Mutating a nanobody against a redoxin domain-containing protein

Our target was a redoxin domain-containing protein from Bacillota, with this sequence: MNKLPNLPIQIVGRDNVSNLYDLLGSRPLVLALHRFFGCTLSQYELGNLIREYRSLENPGFDLVVGVQSYPAYIRSLQDRFDGVPVICDVEGELYKALGLGSAADREELGRNPIVAETVAKAKEAGLVHGEDSGNPLQYPGLFVIAPDGEIRYAFRADAPAGLPSLADAAREAGLR

The starting binder was a nanobody of 112 residues: EVQLVESGGGLVQAGGSLRLSCVASGITISDDALAWYRQPPGNERDWVATIILDKTKYADSVKGRFTVSRDNAKNTLYLQMNSLEPEDTATYYCWDLDYQIWGQGTLVTVSS

The predicted pose of the binder on its target:
Amino acid sequence: MNKLPNLPIQIVGRDNVSNLYDLLGSRPLVLALHRFFGCTLSQYELGNLIREYRSLENPGFDLVVGVQSYPAYIRSLQDRFDGVPVICDVEGELYKALGLGSAADREELGRNPIVAETVAKAKEAGLVHGEDSGNPLQYPGLFVIAPDGEIRYAFRADAPAGLPSLADAAREAGLR
Amino acid sequence: EVQLVESGGGLVQAGGSLRLSCVASGITISDDALAWYRQPPGNERDWVATIILDKTKYADSVKGRFTVSRDNAKNTLYLQMNSLEPEDTATYYCWDLDYQIWGQGTLVTVSS
């Protein structure tokens, strides 16, 4: 299906949002879904994505991120998101609806060399493991959504890290 | 090669004590989130304890009896188990929450 499903959502950093389509406006939306935020892989990649977004003057798209963490936890850390709204989907309903995968078990999850590489970078950046929640086996994804809900680009990771940059995603979606 | 290796398991009488060790090689675990799990015979792995920096958490079944700690100079995670009960019989595994890797396990048998 090439259309974003319209699901109820919980969000931090944006008022008057009850459903996923409430996030759509006149510009394309980049929707980046990470593992739970306590995971240093999620913290590292989400942090890089937000810094990239904020470095752009007039990017031509909106950014919303999602994590499998509770709203109270994310509200306690709002400065980490630099004004980017955060979908909180502990049960992973949006992840399932968008076809994101999971590892079969914890041994498979850790086997990909990108895990050790990314953990090393997160440690160098001073990131520390936080609150566990959601599906510990979850893989992330990144989507570019047109104003009418058409999915123009979908990246569904097969590892617990390794999402594309915004620049790469925008290029693949035809926004540049 | 990245490895976690548990040791210190064995046979012990109820009421006794054991200290388990988990030595890491190929990585430094000094700032990692680390945990102990156990797998009773014929059952799934159950969470026992977690340590993140200087903060610890315990499953209700082991609170007051078990203590998790680490020695960063030795790159080692410990589990001190006191007042052992037959229900504590299991294979004990250490797990690095950041690197997502398990040790091979060490068997603890508590006889009545």

The site combined helices and loops of the target. The binder's CDR1 met target Lys123, through a backbone hydrogen bond from Thr28 and a salt bridge from Asp32. Binder residues from all three CDRs gathered around target His129, while binder Trp95 and Trp102 lay against target Arg106. I number residues sequentially along each chain, without an antibody numbering scheme.

Every structure and binding outcome I describe was predicted by a computer model, and none was measured. A script chose the mutations, and each mutant was built on the running best and compared with it.

The first mutant combined p.Leu97Met and p.Tyr99Ala in CDR3. Leu97 had rested against target His129, and Tyr99 against target Ala116, Val119 and Lys123. Binding after the pair was predicted to be weaker. The mutant could not be placed with confidence, so I had no new contacts to inspect. Alanine presumably left much of that helical surface uncovered, but the methionine may have contributed too. The starting design remained the running best.

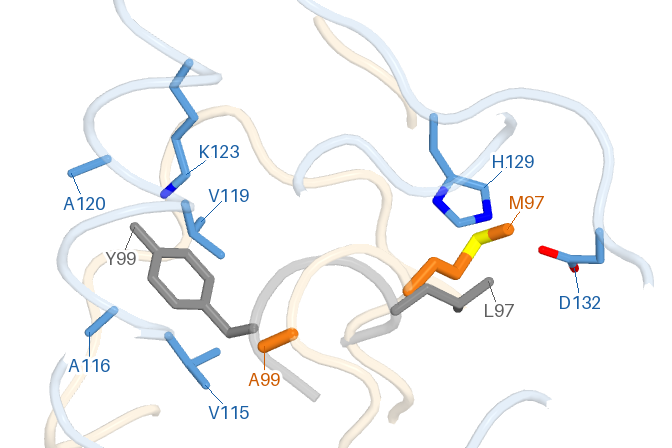
Binder p.Leu97Met and p.Tyr99Ala near target Val119, Lys123 and His129, with old side chains gray, new ones orange and target residues blue. Each close-up shows one of several predicted models, with close polar atoms joined by dashes; some don't hold up in repeat predictions, and the text doesn't count them.

Next came p.Leu53Gly in CDR2, where the leucine had leaned on target Val128. Here's my read on the prediction: probably a loss in affinity. No reliable binding position emerged. Glycine has no side chain to offer a valine and also loosens the backbone, and either could have been the cost. The leucine stayed.

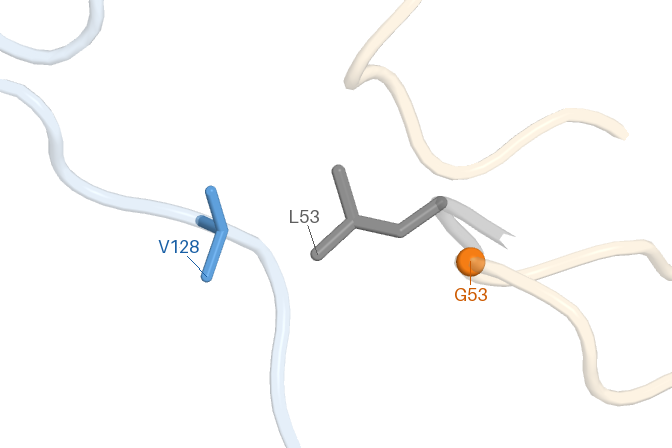
Binder p.Leu53Gly beside target Val128.

The third mutant was p.Asp98Ser, at a CDR3 aspartate that had formed hydrogen bonds to target Thr40 and His129. The serine form was predicted to grip the target less tightly, and its placement was uncertain. Serine can form hydrogen bonds, but it is shorter and uncharged, so I suspect it could not stand in for the carboxylate. Asp98 was retained.

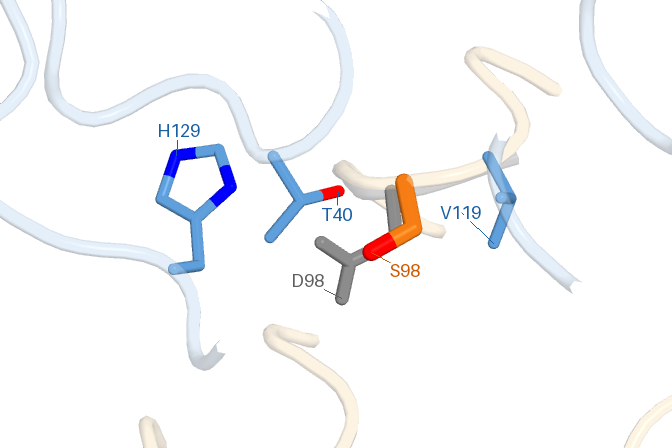
Binder p.Asp98Ser, laid onto the earlier design's pose, with target Thr40, Val119 and His129.

Further along CDR3, p.Gln100Asp replaced a glutamine that had touched target Leu109. Computed binding after this mutation was weaker, with no dependable arrangement of the two proteins. A short, charged side chain is a poor partner for leucine, which may be the explanation. The running best did not change.

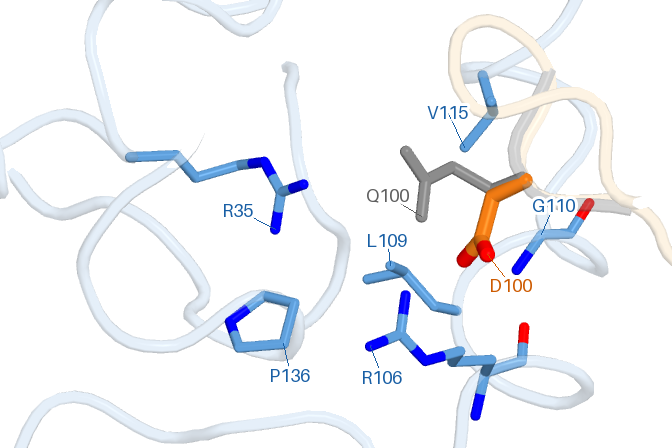
Binder p.Gln100Asp, laid onto the earlier design's pose, with target Arg35, Leu109 and Val115.

The fifth mutant paired p.Thr28Val with p.Leu97Arg. Thr28 had hydrogen-bonded through its backbone to target Lys123, and Leu97 had sat against target His129. My read of the modelling was a probable loss in affinity. The model did not settle on a complex. Valine keeps the same backbone groups, so my suspicion fell on the long, charged arginine in a place that had held a leucine, although the two were not tested separately. Neither was kept.

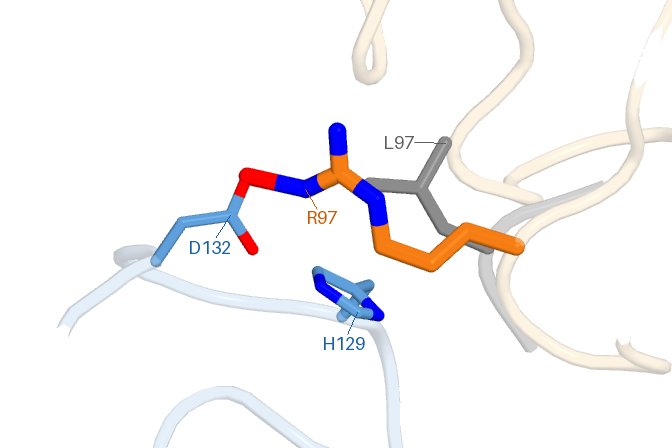
Binder p.Leu97Arg near target His129 and Asp132.

Then p.Gln100Gly removed the side chain that had met target Leu109. The glycine form was expected to hold the target less tightly, and it could not be positioned reliably. The simplest inference was that even the glutamine's modest contact had been worth something, though a more flexible loop could also have hurt. We stayed with the starting design.

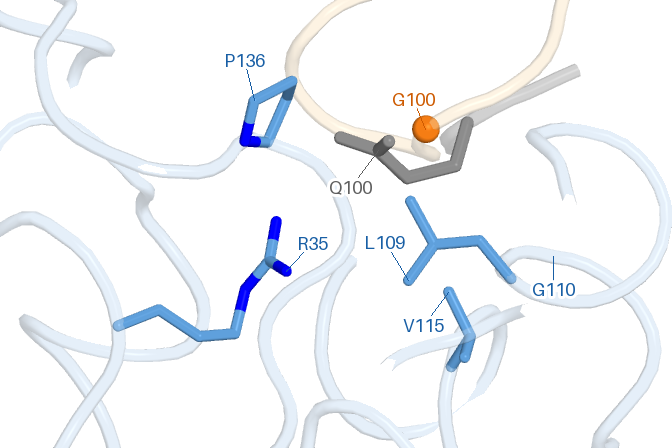
Binder p.Gln100Gly with target Arg35, Leu109 and Val115.

The seventh mutant, p.Gln100Tyr, exchanged that same glutamine, the neighbour of target Leu109, for an aromatic residue. Binding after this mutation was predicted to be stronger. The tyrosine kept the contact with Leu109, reached target Leu41 and Val115, and made a hydrogen bond to target Arg35. Its chemistry seemed to suit the spot, with a ring to cover the nonpolar side chains and a hydroxyl available for a polar partner. Aspartate and glycine had offered no such ring. This mutant became the running best.

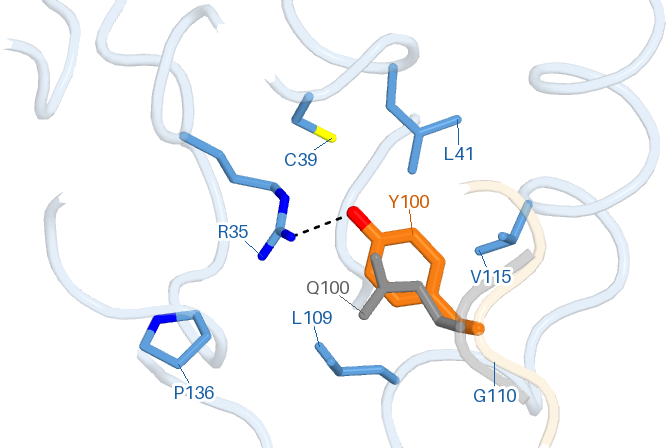
Binder p.Gln100Tyr among target Arg35, Leu41, Leu109 and Val115.

On that background came p.Tyr99Asp with p.Tyr100Ile. Tyr99 had covered target Ala116, Val119 and Lys123, and Tyr100 had engaged target Arg35, Leu41, Leu109 and Val115. My read on this prediction: probably a large loss in affinity. No trustworthy bound structure came out of it. Aspartate brought a charge to a largely nonpolar patch, and isoleucine lacked both tyrosine's reach and its hydroxyl. Either could have done the damage, and both tyrosines stayed.

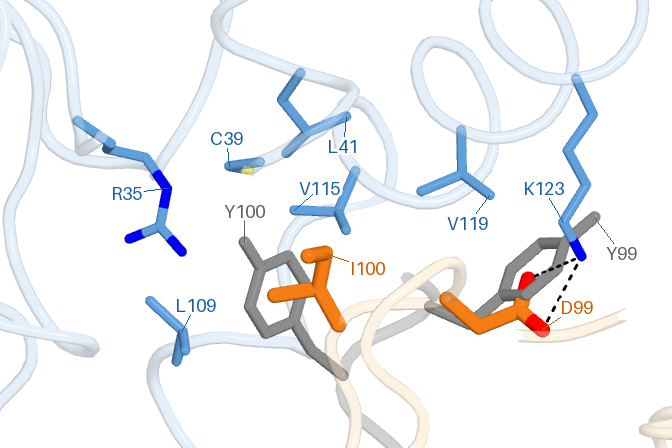
Binder p.Tyr99Asp and p.Tyr100Ile with target Arg35, Leu41, Leu109, Val119 and Lys123.

The ninth mutant joined p.Asp98Leu to p.Tyr100Trp. In the running best, Asp98 hydrogen-bonded to target His129, and Tyr100 spanned target Arg35 and the nonpolar patch around Leu109. This form was predicted to grip the target far less tightly, and where it would sit was unclear. A leucine side chain cannot form hydrogen bonds, while tryptophan is bulkier than tyrosine and has no hydroxyl. Because they changed together, I could not say whether tryptophan alone would have been tolerated. Both mutations were dropped.

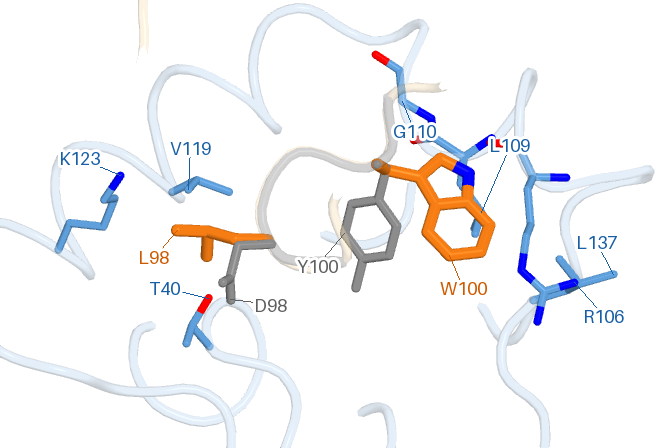
Binder p.Asp98Leu and p.Tyr100Trp, laid onto the earlier design's pose, with target Thr40, Arg106, Leu109 and Val119.

The tenth mutant revisited p.Leu53Gly, now with Tyr100 present. The leucine still lay against target Val128. Modelled binding after the mutation was weaker, again without a convincing placement. Whether it supplied packing or steadied CDR2, the leucine apparently mattered on both backgrounds, and it was kept.

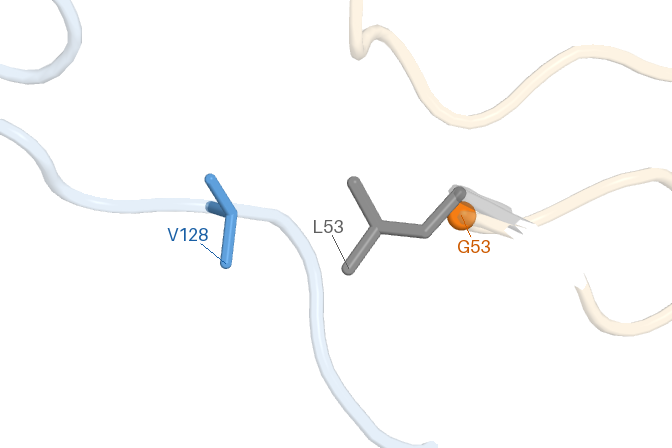
Binder p.Leu53Gly, on the Tyr100 background, next to target Val128.

Next, p.Tyr100Thr alone replaced the tyrosine that bonded to target Arg35 and lay on target Leu41, Leu109 and Val115. I read the computed result as a probable large loss in affinity. The binder's position was left unresolved. Threonine has a hydroxyl too, but holds it close to the backbone, so the likely lesson was that a hydroxyl needed the ring's length and surface to go with it. Tyr100 remained.

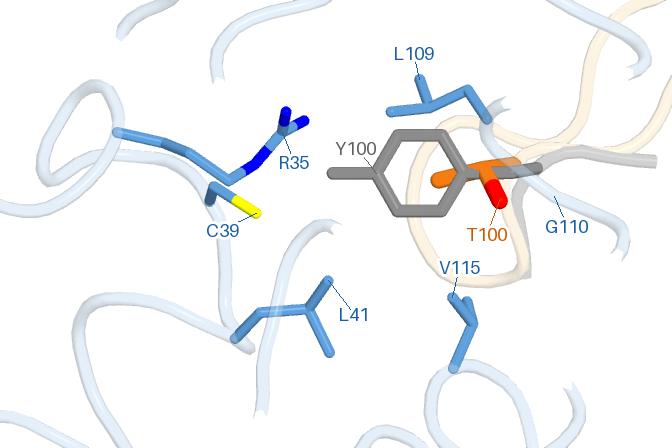
Binder p.Tyr100Thr with target Arg35, Leu41, Leu109 and Val115.

Over in CDR2, p.Ile52Arg changed an isoleucine that had pressed against target His129. The arginine form was predicted to hold the target much less tightly, and no credible complex was found. Since binder Ala33, Ile52 and Leu97 all gave that histidine compact, nonpolar company, a long cationic side chain may have been hard to accommodate. The running best stood.

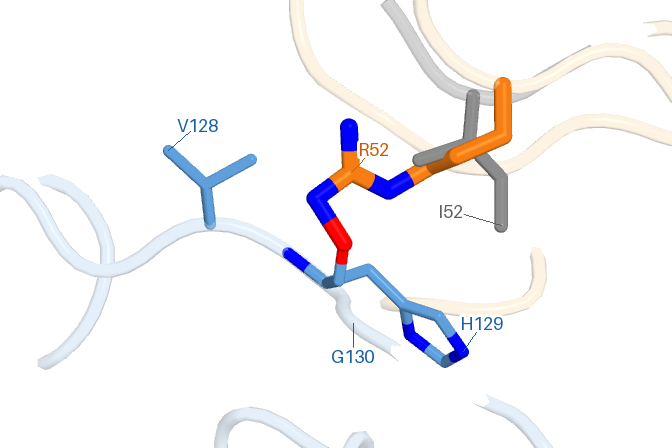
Binder p.Ile52Arg by target Val128, His129 and Gly130.

The thirteenth mutant combined p.Trp95Tyr and p.Tyr100Gly. Trp95 had lain against target Arg106, while Tyr100 had contacted target Arg35, Leu41, Leu109 and Val115. Binding after these mutations was predicted to be weaker, and the model was unsure how the partners met. Losing the whole side chain at 100 was a plausible cause, given how threonine had fared, but this pair could not reveal what position 95 had contributed. Neither mutation was carried forward.

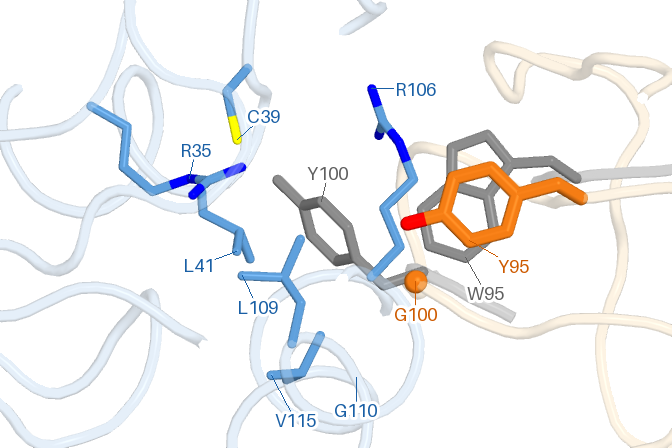
Binder p.Trp95Tyr and p.Tyr100Gly with target Arg35, Leu41, Arg106 and Leu109.

Then came p.Asp31Gln in CDR1 together with p.Tyr99Met. Asp31 had only grazed target Val128, whereas Tyr99 had rested on target Ala116, Val119 and Lys123. Here's my read on the modelled pair: probably a gain in affinity. Gln31 likewise just brushed Val128, and Met99 kept Val119 and Lys123 while giving up Ala116. Its neighbours gained, as binder Asp98 now nestled against target His129 and binder Tyr100 extended to target Gly110 and Val119.

Perhaps the flexible methionine let CDR3 settle closer while still covering the helix, as alanine and aspartate could hardly have done. But the mutation at 31 also removed a negative charge, and nothing separated the two effects. Both went into the new running best.

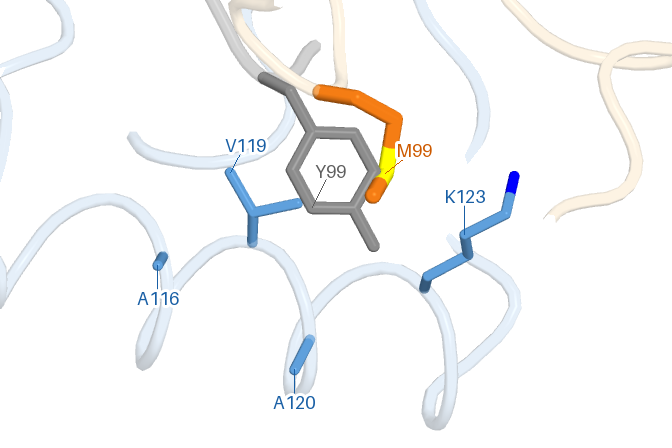
Binder p.Tyr99Met with target Ala116, Val119, Ala120 and Lys123.

The fifteenth mutant was p.Trp95Tyr by itself, at the tryptophan that lay against target Arg106. The tyrosine form was predicted to grip the target far more tightly. Tyr95 met the same arginine, so the contacts alone did not explain so large a change. A smaller aromatic ring may simply have fitted better beside it. The result also suggested that the glycine had been the liability in the thirteenth mutant, although the backgrounds differed. Tyr95 was kept.

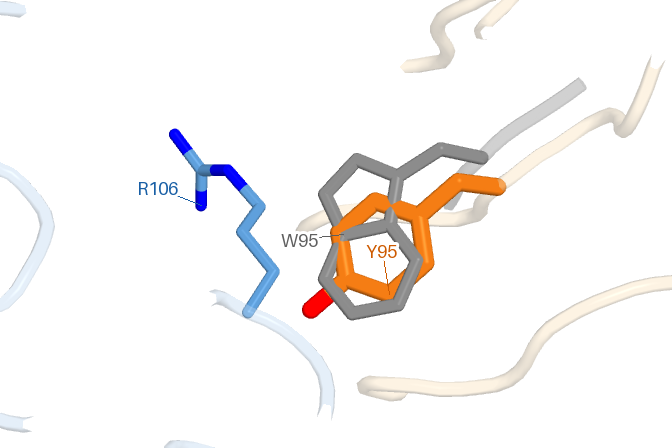
Binder p.Trp95Tyr against target Arg106.

That mutant was the best overall, carrying p.Asp31Gln, p.Trp95Tyr, p.Tyr99Met and p.Gln100Tyr. Its predicted binding was far stronger than the starting design's, and its interface was modelled with confidence. In that complex, framework residue Tyr37 of the binder also lay against target Arg106 and hydrogen-bonded to it.

The final sequence was: EVQLVESGGGLVQAGGSLRLSCVASGITISQDALAWYRQPPGNERDWVATIILDKTKYADSVKGRFTVSRDNAKNTLYLQMNSLEPEDTATYYCYDLDMYIWGQGTLVTVSS

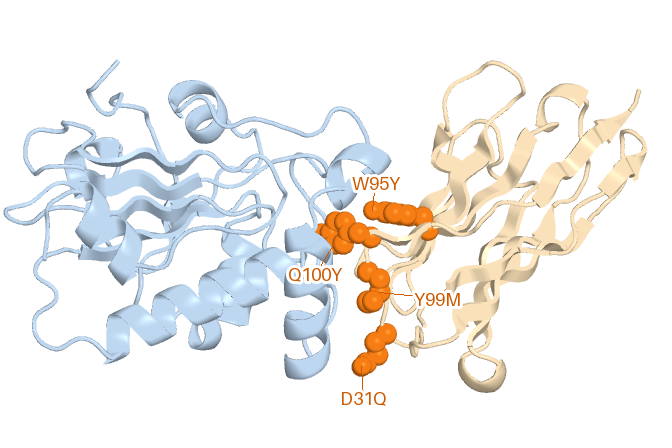
The whole final complex, with the target pale blue, the binder pale orange and the side chains that differ from the start as orange spheres.

So what did this target want from a binder? The predictions favored tyrosine at binder position 100, long enough to reach target Arg35 and broad enough to cover the patch around target Leu41, Leu109 and Val115. They favored aromatic residues around target Arg106, with tyrosine preferred to tryptophan at binder position 95, alongside Tyr37 and Trp102. Around target His129, they favored keeping the binder's nonpolar Ile52 and Leu97 and its hydrogen-bonding Asp98. At binder position 99, a sizeable, mostly nonpolar side chain suited target Val119 and Lys123, with methionine favored in the company of Gln31. The binder's Thr28 backbone and Asp32 still held Lys123 at the end.

The predictions argued against small side chains at binder position 100, glycine at 53, serine at 98 and arginine at 52. Arginine at 97, leucine at 98, alanine or aspartate at 99, and isoleucine or tryptophan at 100 also looked unpromising, though each was tried only alongside another mutation.